Designing a minibinder against a regulator of G-protein signaling 9-binding protein-like target

The surface covered by the binder is a helical face of the regulator of G-protein signaling 9-binding protein-like protein from Clupeocephala. It mixes leucines and aromatic side chains with polar and charged ones. The effects described here, structures and outcomes alike, are unverified predictions from computation rather than measurements.

Target sequence, possibly a single domain: MNHWRQSVVEIQTRKRQVNECERAQAALSKVTACFQQMANFLGSNMDRSFLREELEETRTAAHKICSGLHRRLLSLLTEMEQGQEDKEQAERLWVIFLSSLENFQQDLQKVKVLRELFPLI

Starting binder, 75 residues: KMTKEELIELLLENLKNFSSYVRAFMLFLIWMLEFEGADSKELKAEIRQFIKFLKKNDGDNEEEIKFLKKLLKKI

Folding the sequences together gives this model.
Amino acid sequence: MNHWRQSVVEIQTRKRQVNECERAQAALSKVTACFQQMANFLGSNMDRSFLREELEETRTAAHKICSGLHRRLLSLLTEMEQGQEDKEQAERLWVIFLSSLENFQQDLQKVKVLRELFPLI
Amino acid sequence: KMTKEELIELLLENLKNFSSYVRAFMLFLIWMLEFEGADSKELKAEIRQFIKFLKKNDGDNEEEIKFLKKLLKKI
């Protein structure tokens, strides 16, 4: 009976969800860039417990953002129908997200190797 | 059954064999194993949910689903 109202609410809800994912992706990009910069100091004279603590905190923050964004994007992509304008935007966001994941994994592997090479204790 | 380390190695070795959604999901699985302390029950639940996603998507995902079902048996 209120089909037009439900359609407007659905469109507004999807736009809000996609915008939330864009903000989460921007935060992820910043946090993973910070992680990468700190990882570059492992084995240097800046490599003290301070750096290692910040590195772990940043990794945890990145994982939380990744986990939430992964669920939200999959949910959107599963529920959106082909041909919807917001689906193309969500698909582009997925490509950016995947690039962030791959770069972060490379940095995680680098940190793993460097921690073995340069143990603090 | 495979150990945590063997599962991570299997996932890393196969990353380049799969595209987009599957590759991202495999990275997520590696992180759940390496950093989040996910138990077998949680891991299986995530894999089953992702298989449902692949079945809803267009395209042929037979190799992807086969690999993920193989993972379910090894966990």

The binder's second helix lay along this face, reaching from target W94 to target R59 and K112, while its third helix touched target L74, L77 and T78. Each step edited the binder and was compared with the baseline, the best design up to that point.

Step 1. Y21F removed the hydroxyl from a helix 2 tyrosine that rested against target L77 and W94. Predicted affinity decreased sharply, and no reliable bound arrangement emerged. The ring was retained, so the hydroxyl probably mattered, although the tyrosine's contacts did not reveal why.

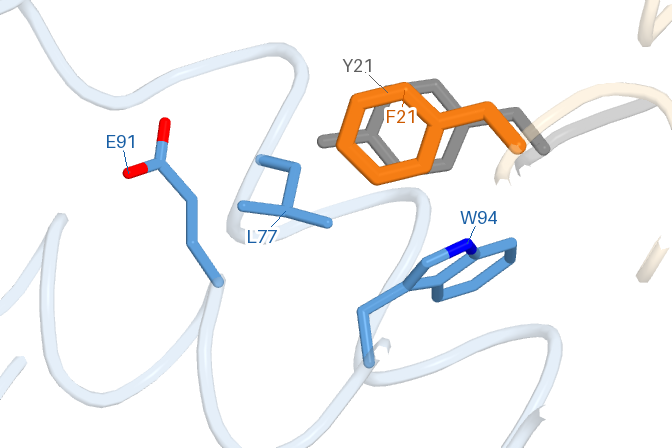
Y21F is shown near target L77, E91 and W94, with the old side chain gray, the new one orange and target residues blue. These views use one predicted model apiece and draw its polar contacts as dashes; the discussion ignores those that don't recur across predictions.

Step 2. S20K+R23H changed a loop serine hydrogen-bonded to target W94 and a helix 2 arginine salt-bridged to target E102. The design was inferior by the score. K20 only grazed target W94 and L98, and H23 only grazed L98 and E102. Both polar links had gone, and either loss could have been responsible.

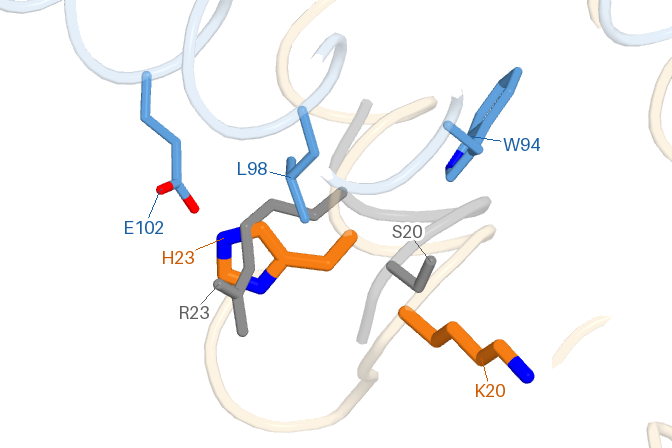
S20K+R23H is shown with target W94, L98 and E102.

Step 3. A24E put a longer, acidic side chain where a helix 2 alanine sat against target W94. This was expected to be a much weaker binder, and it could not be placed with confidence. A snug, nonpolar spot likely offered neither room nor a charge partner for glutamate.

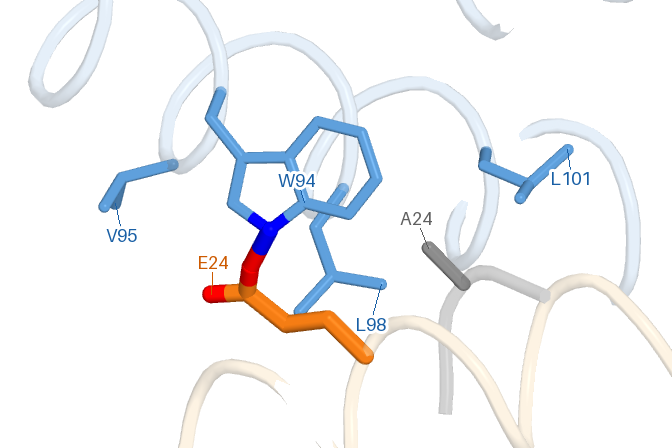
A24E is shown with target W94, V95, L98 and L101.

Step 4. Y21I+E34D replaced the tyrosine on target L77 and W94 and shortened the helix 2 glutamate paired with target K112. The pair was far inferior by the score, leaving the binding mode uncertain. Step 1 made the tyrosine's loss a plausible cause, but this step did not separate the edits.

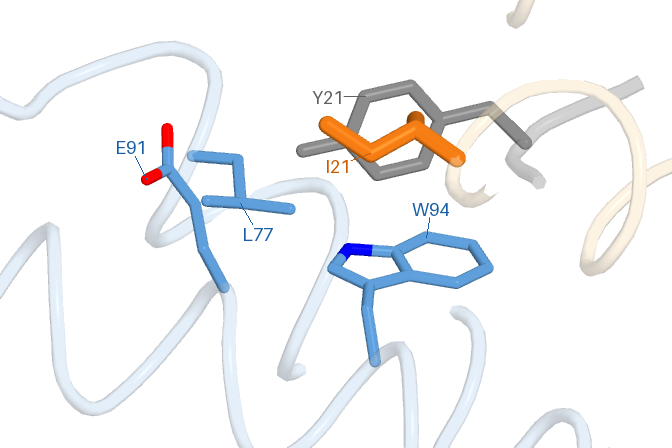
Y21I is shown with target L77, E91 and W94.

Step 5. Y21V+L27T shrank the same tyrosine and a helix 2 leucine lying against target L101, E102 and Q105. Predicted affinity fell steeply, and no trustworthy complex resulted. Both edits removed nonpolar surface, but losing Y21 might have been enough, so the threonine's own effect remained unknown.

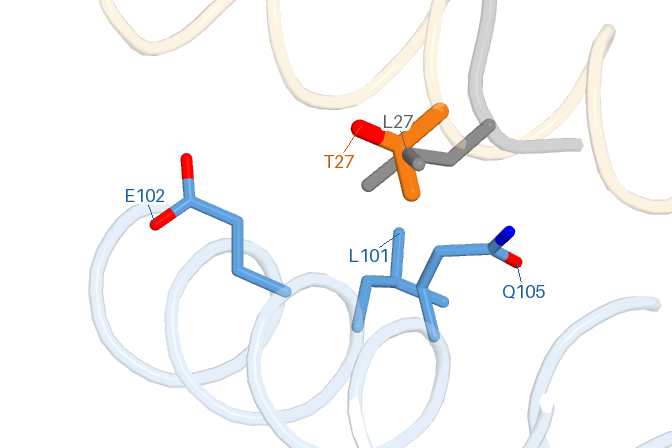
L27T is shown with target L101, E102 and Q105.

Step 6. F35N exchanged a helix 2 phenylalanine, which contacted target R59, H63 and L108, for a small amide. A much weaker binder was expected, with no convincing placement on the target. Asparagine probably could not replace a broad ring that covered a leucine and met the flat groups of arginine and histidine.

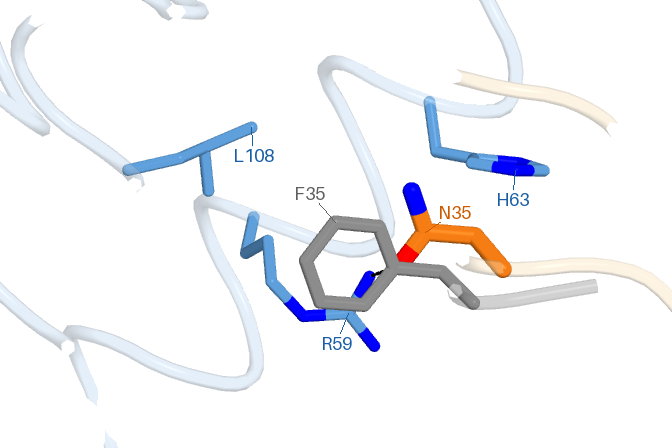
F35N is shown with target R59, H63 and L108.

Step 7. F35Y+Q49I added a hydroxyl to that ring and replaced a helix 3 glutamine that had no consistent contact with the target. Predicted affinity increased, and both edits entered the baseline. Y35 kept the same three target partners, while I49 also stayed out of steady contact. The hydroxyl may have suited the polar surroundings, or isoleucine may have steadied the binder, but neither edit was tested alone.

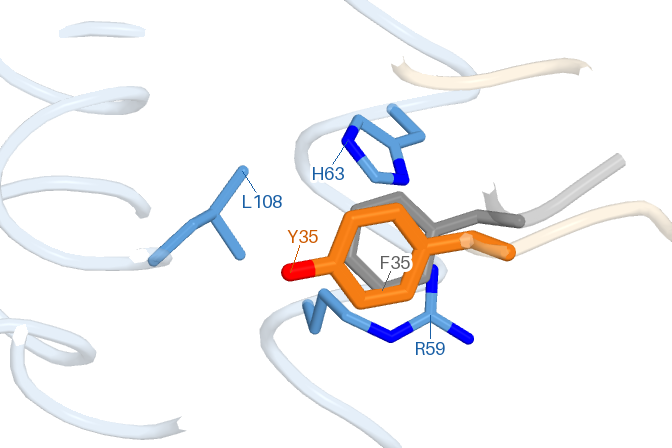
F35Y is shown with target R59, H63 and L108.

Step 8. R23F substituted an aromatic ring for the arginine that formed a salt bridge with target E102. By the score it was far inferior, and its position on the target was unresolved. Together with step 2, this suggested that the site needed a long, positively charged side chain to meet the glutamate.

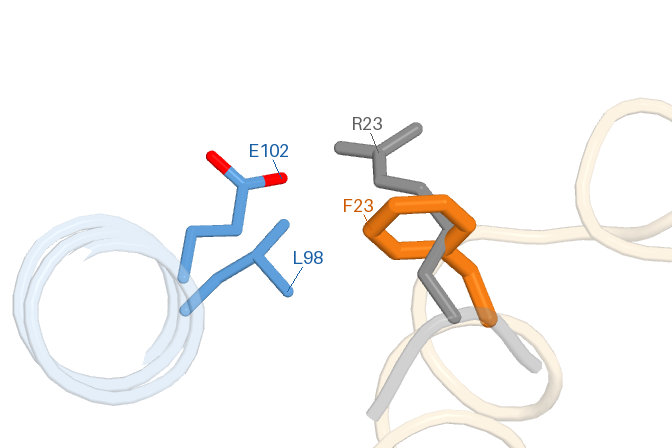
R23F is shown with target L98 and E102.

Step 9. L27I moved the branch point of the side chain nestled against target L101, E102 and Q105. The design was expected to be a stronger binder and became the baseline. I27 touched the same residues, so the contacts did not explain the gain. Isoleucine may simply have fitted the space better at the same size and hydrophobicity.

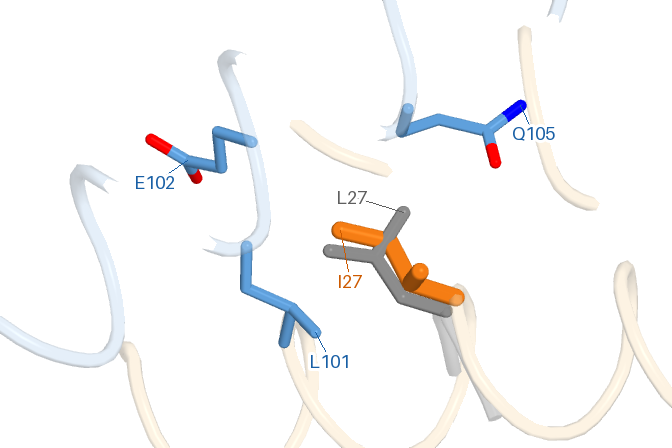
L27I is shown with target L101, E102 and Q105.

Step 10. N57V placed a nonpolar side chain at a loop position where asparagine only brushed target T78. Predicted affinity was essentially unchanged, and the baseline stood. Valine brushed T78 too, suggesting that exchanging one short side chain for another mattered little at this edge.

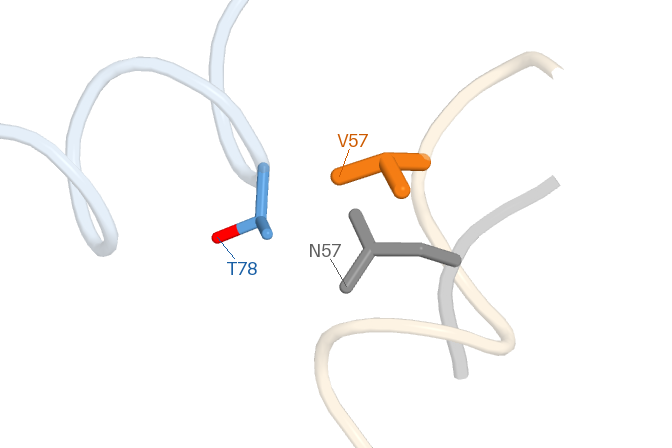
N57V is shown with target T78.

Step 11. E34Q neutralized the glutamate that lay against target K112 and formed a salt bridge with it. The score was about level, so the edit was not kept. Q34 instead hydrogen-bonded to target Q109, which may have offset the lost ion pair.

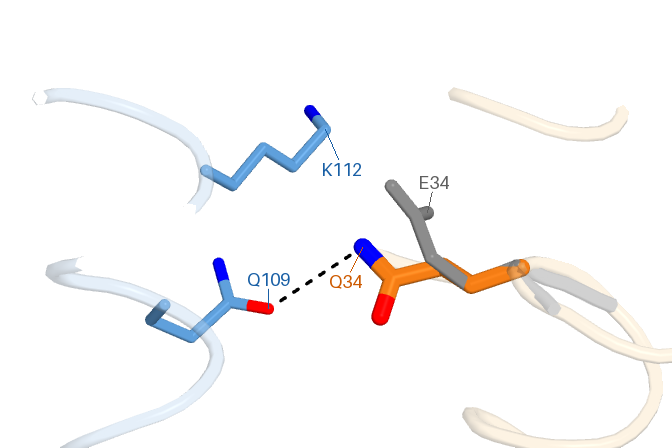
E34Q is shown with target Q109 and K112.

Step 12. E34D, now on its own, shortened that partner of target K112 by one carbon. The design was expected to bind about as well as the baseline, which remained in place. D34 preserved both the packing and the salt bridge, as a flexible lysine might allow. This pointed to Y21I as the likelier problem in step 4, although the baseline had since changed.

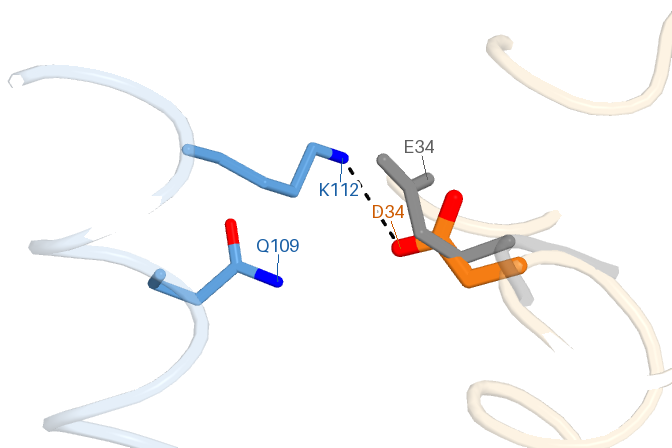
E34D is shown with target Q109 and K112.

Step 13. I30K introduced a charge where a helix 2 isoleucine made glancing contact with target Q105. Predicted affinity decreased. K30 gained a hydrogen bond to target Q109, while binder E34 stopped packing against target K112. Repulsion from K112 or the loss of nonpolar surface may have outweighed the new bond.

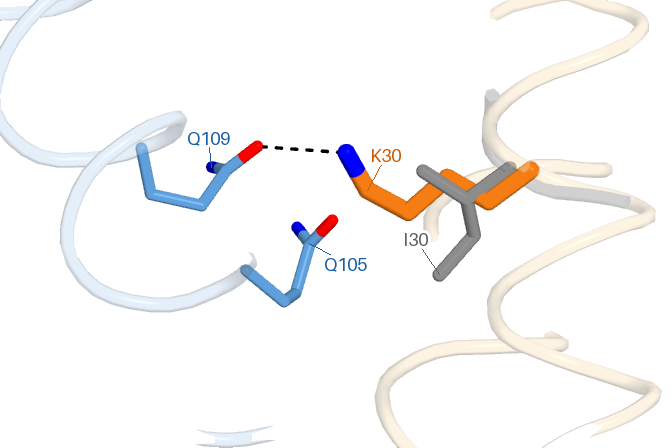
I30K is shown with target Q105 and Q109.

Step 14. E34N both shortened and neutralized the glutamate paired with target K112. It was comparable by the score and was not adopted. N34 hardly reached K112. With glutamine and aspartate also tolerated, this salt bridge appeared to contribute little, perhaps because water competed for the charges.

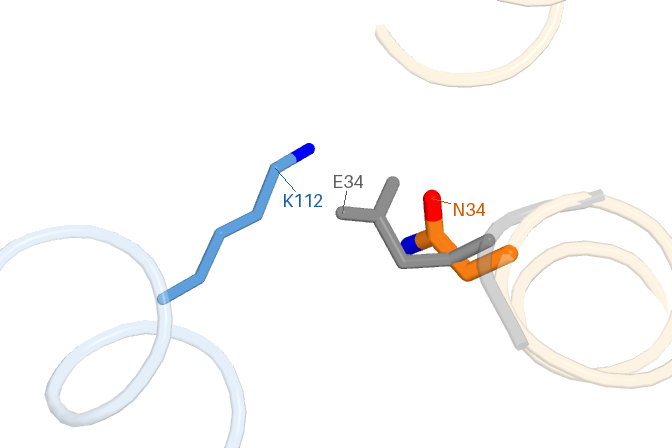
E34N is shown with target K112.

Step 15. I27R put a long, basic side chain in place of the isoleucine against target L101, E102 and Q105. Predicted affinity dropped heavily, and no dependable complex was obtained. Although target E102 offered an opposite charge, arginine was probably too large and polar for the space beside L101.

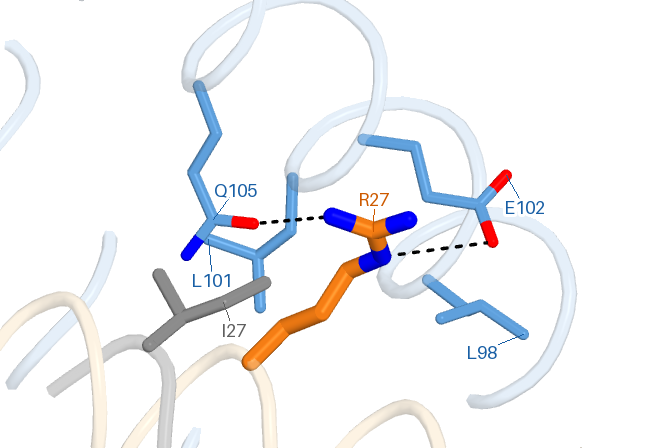
I27R is shown with target L98, L101, E102 and Q105.

Step 16. I27F tried an aromatic ring against the same target residues, L101, E102 and Q105. This was expected to be a far weaker binder, again without a credible bound structure. Hydrophobicity alone seemed insufficient, since this site accepted leucine and isoleucine but neither of the bulkier replacements.

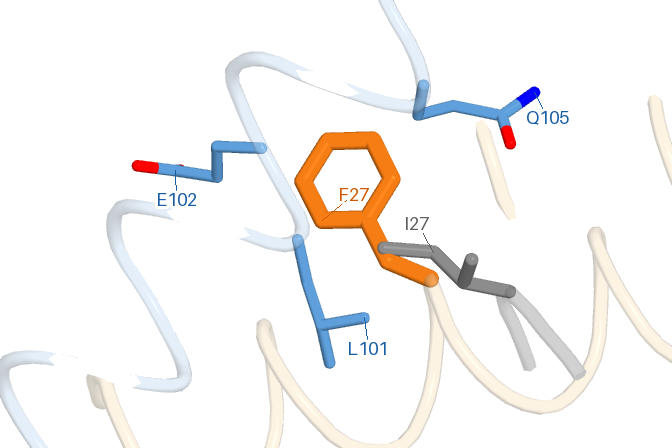
I27F is shown with target L101, E102 and Q105.

Step 17. F28N replaced a helix 2 ring that spanned target C66, S67, H70 and L101. The result was inferior by the score. N28 retained only a faint contact with target H70, and binder E34 no longer packed against target K112. The small amide likely left a gap where the ring had bridged two target helices.

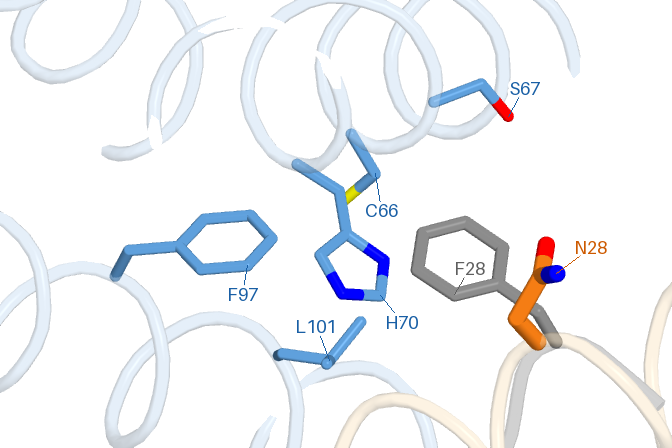
F28N is shown with target C66, S67, H70, F97 and L101.

Step 18. N57R lengthened the loop residue that skimmed target T78 and gave it a positive charge. Predicted affinity increased, and the edit was kept. R57 touched target L77 and T78 only lightly, while binder R23 added packing against target E102. Since valine had made no difference, arginine's reach or charge may have helped, but such light contacts did not establish the cause.

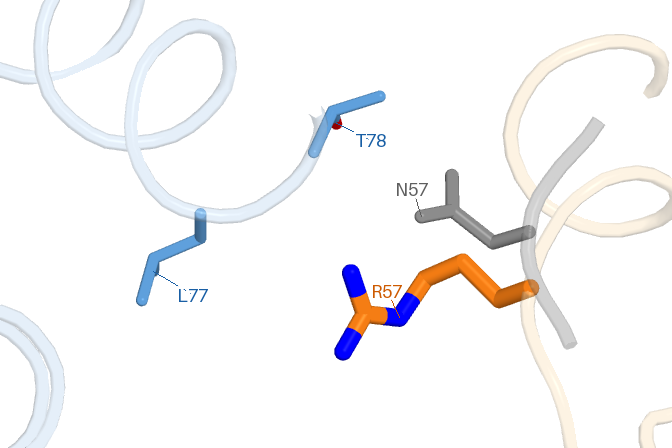
N57R is shown with target L77 and T78.

The best design overall carried L27I+F35Y+Q49I+N57R. It was far superior to the start by the score, and its interface was predicted with confidence.

Final sequence: KMTKEELIELLLENLKNFSSYVRAFMIFLIWMLEYEGADSKELKAEIRIFIKFLKKRDGDNEEEIKFLKKLLKKI

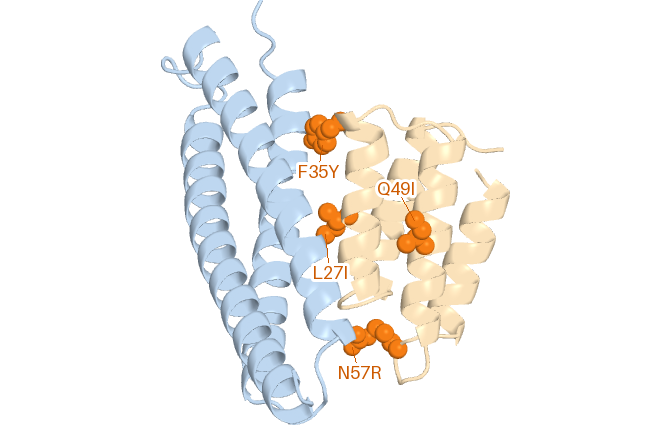
The final complex is shown with the target pale blue, the binder pale orange and side chains that differ from the start as orange spheres.

The predictions favored an interface carried by binder helix 2, with side chains closely matched to the available space. Around target W94, they favored tyrosine at binder position 21 and a small alanine at 24. Further along, they favored a compact isoleucine at 27 against target L101, phenylalanine at 28 across C66 and H70, and an aromatic ring at 35 against R59, H63 and L108. Binder W31 lay against target H63, C66, L101, F104 and L108 and hydrogen-bonded to Q105, but was never edited, so its importance remained an inference.

Among the polar positions, the predictions favored keeping binder R23 opposite target E102 and placing arginine at 57. Binder S20 retained its hydrogen bond to target W94 but was never tested alone, while position 34 accepted either acids or amides. The changes to avoid, by these predictions, were replacing Y21 or R23, putting glutamate at 24 or lysine at 30, adding bulk at 27, and trading the rings at 28 or 35 for small polar side chains.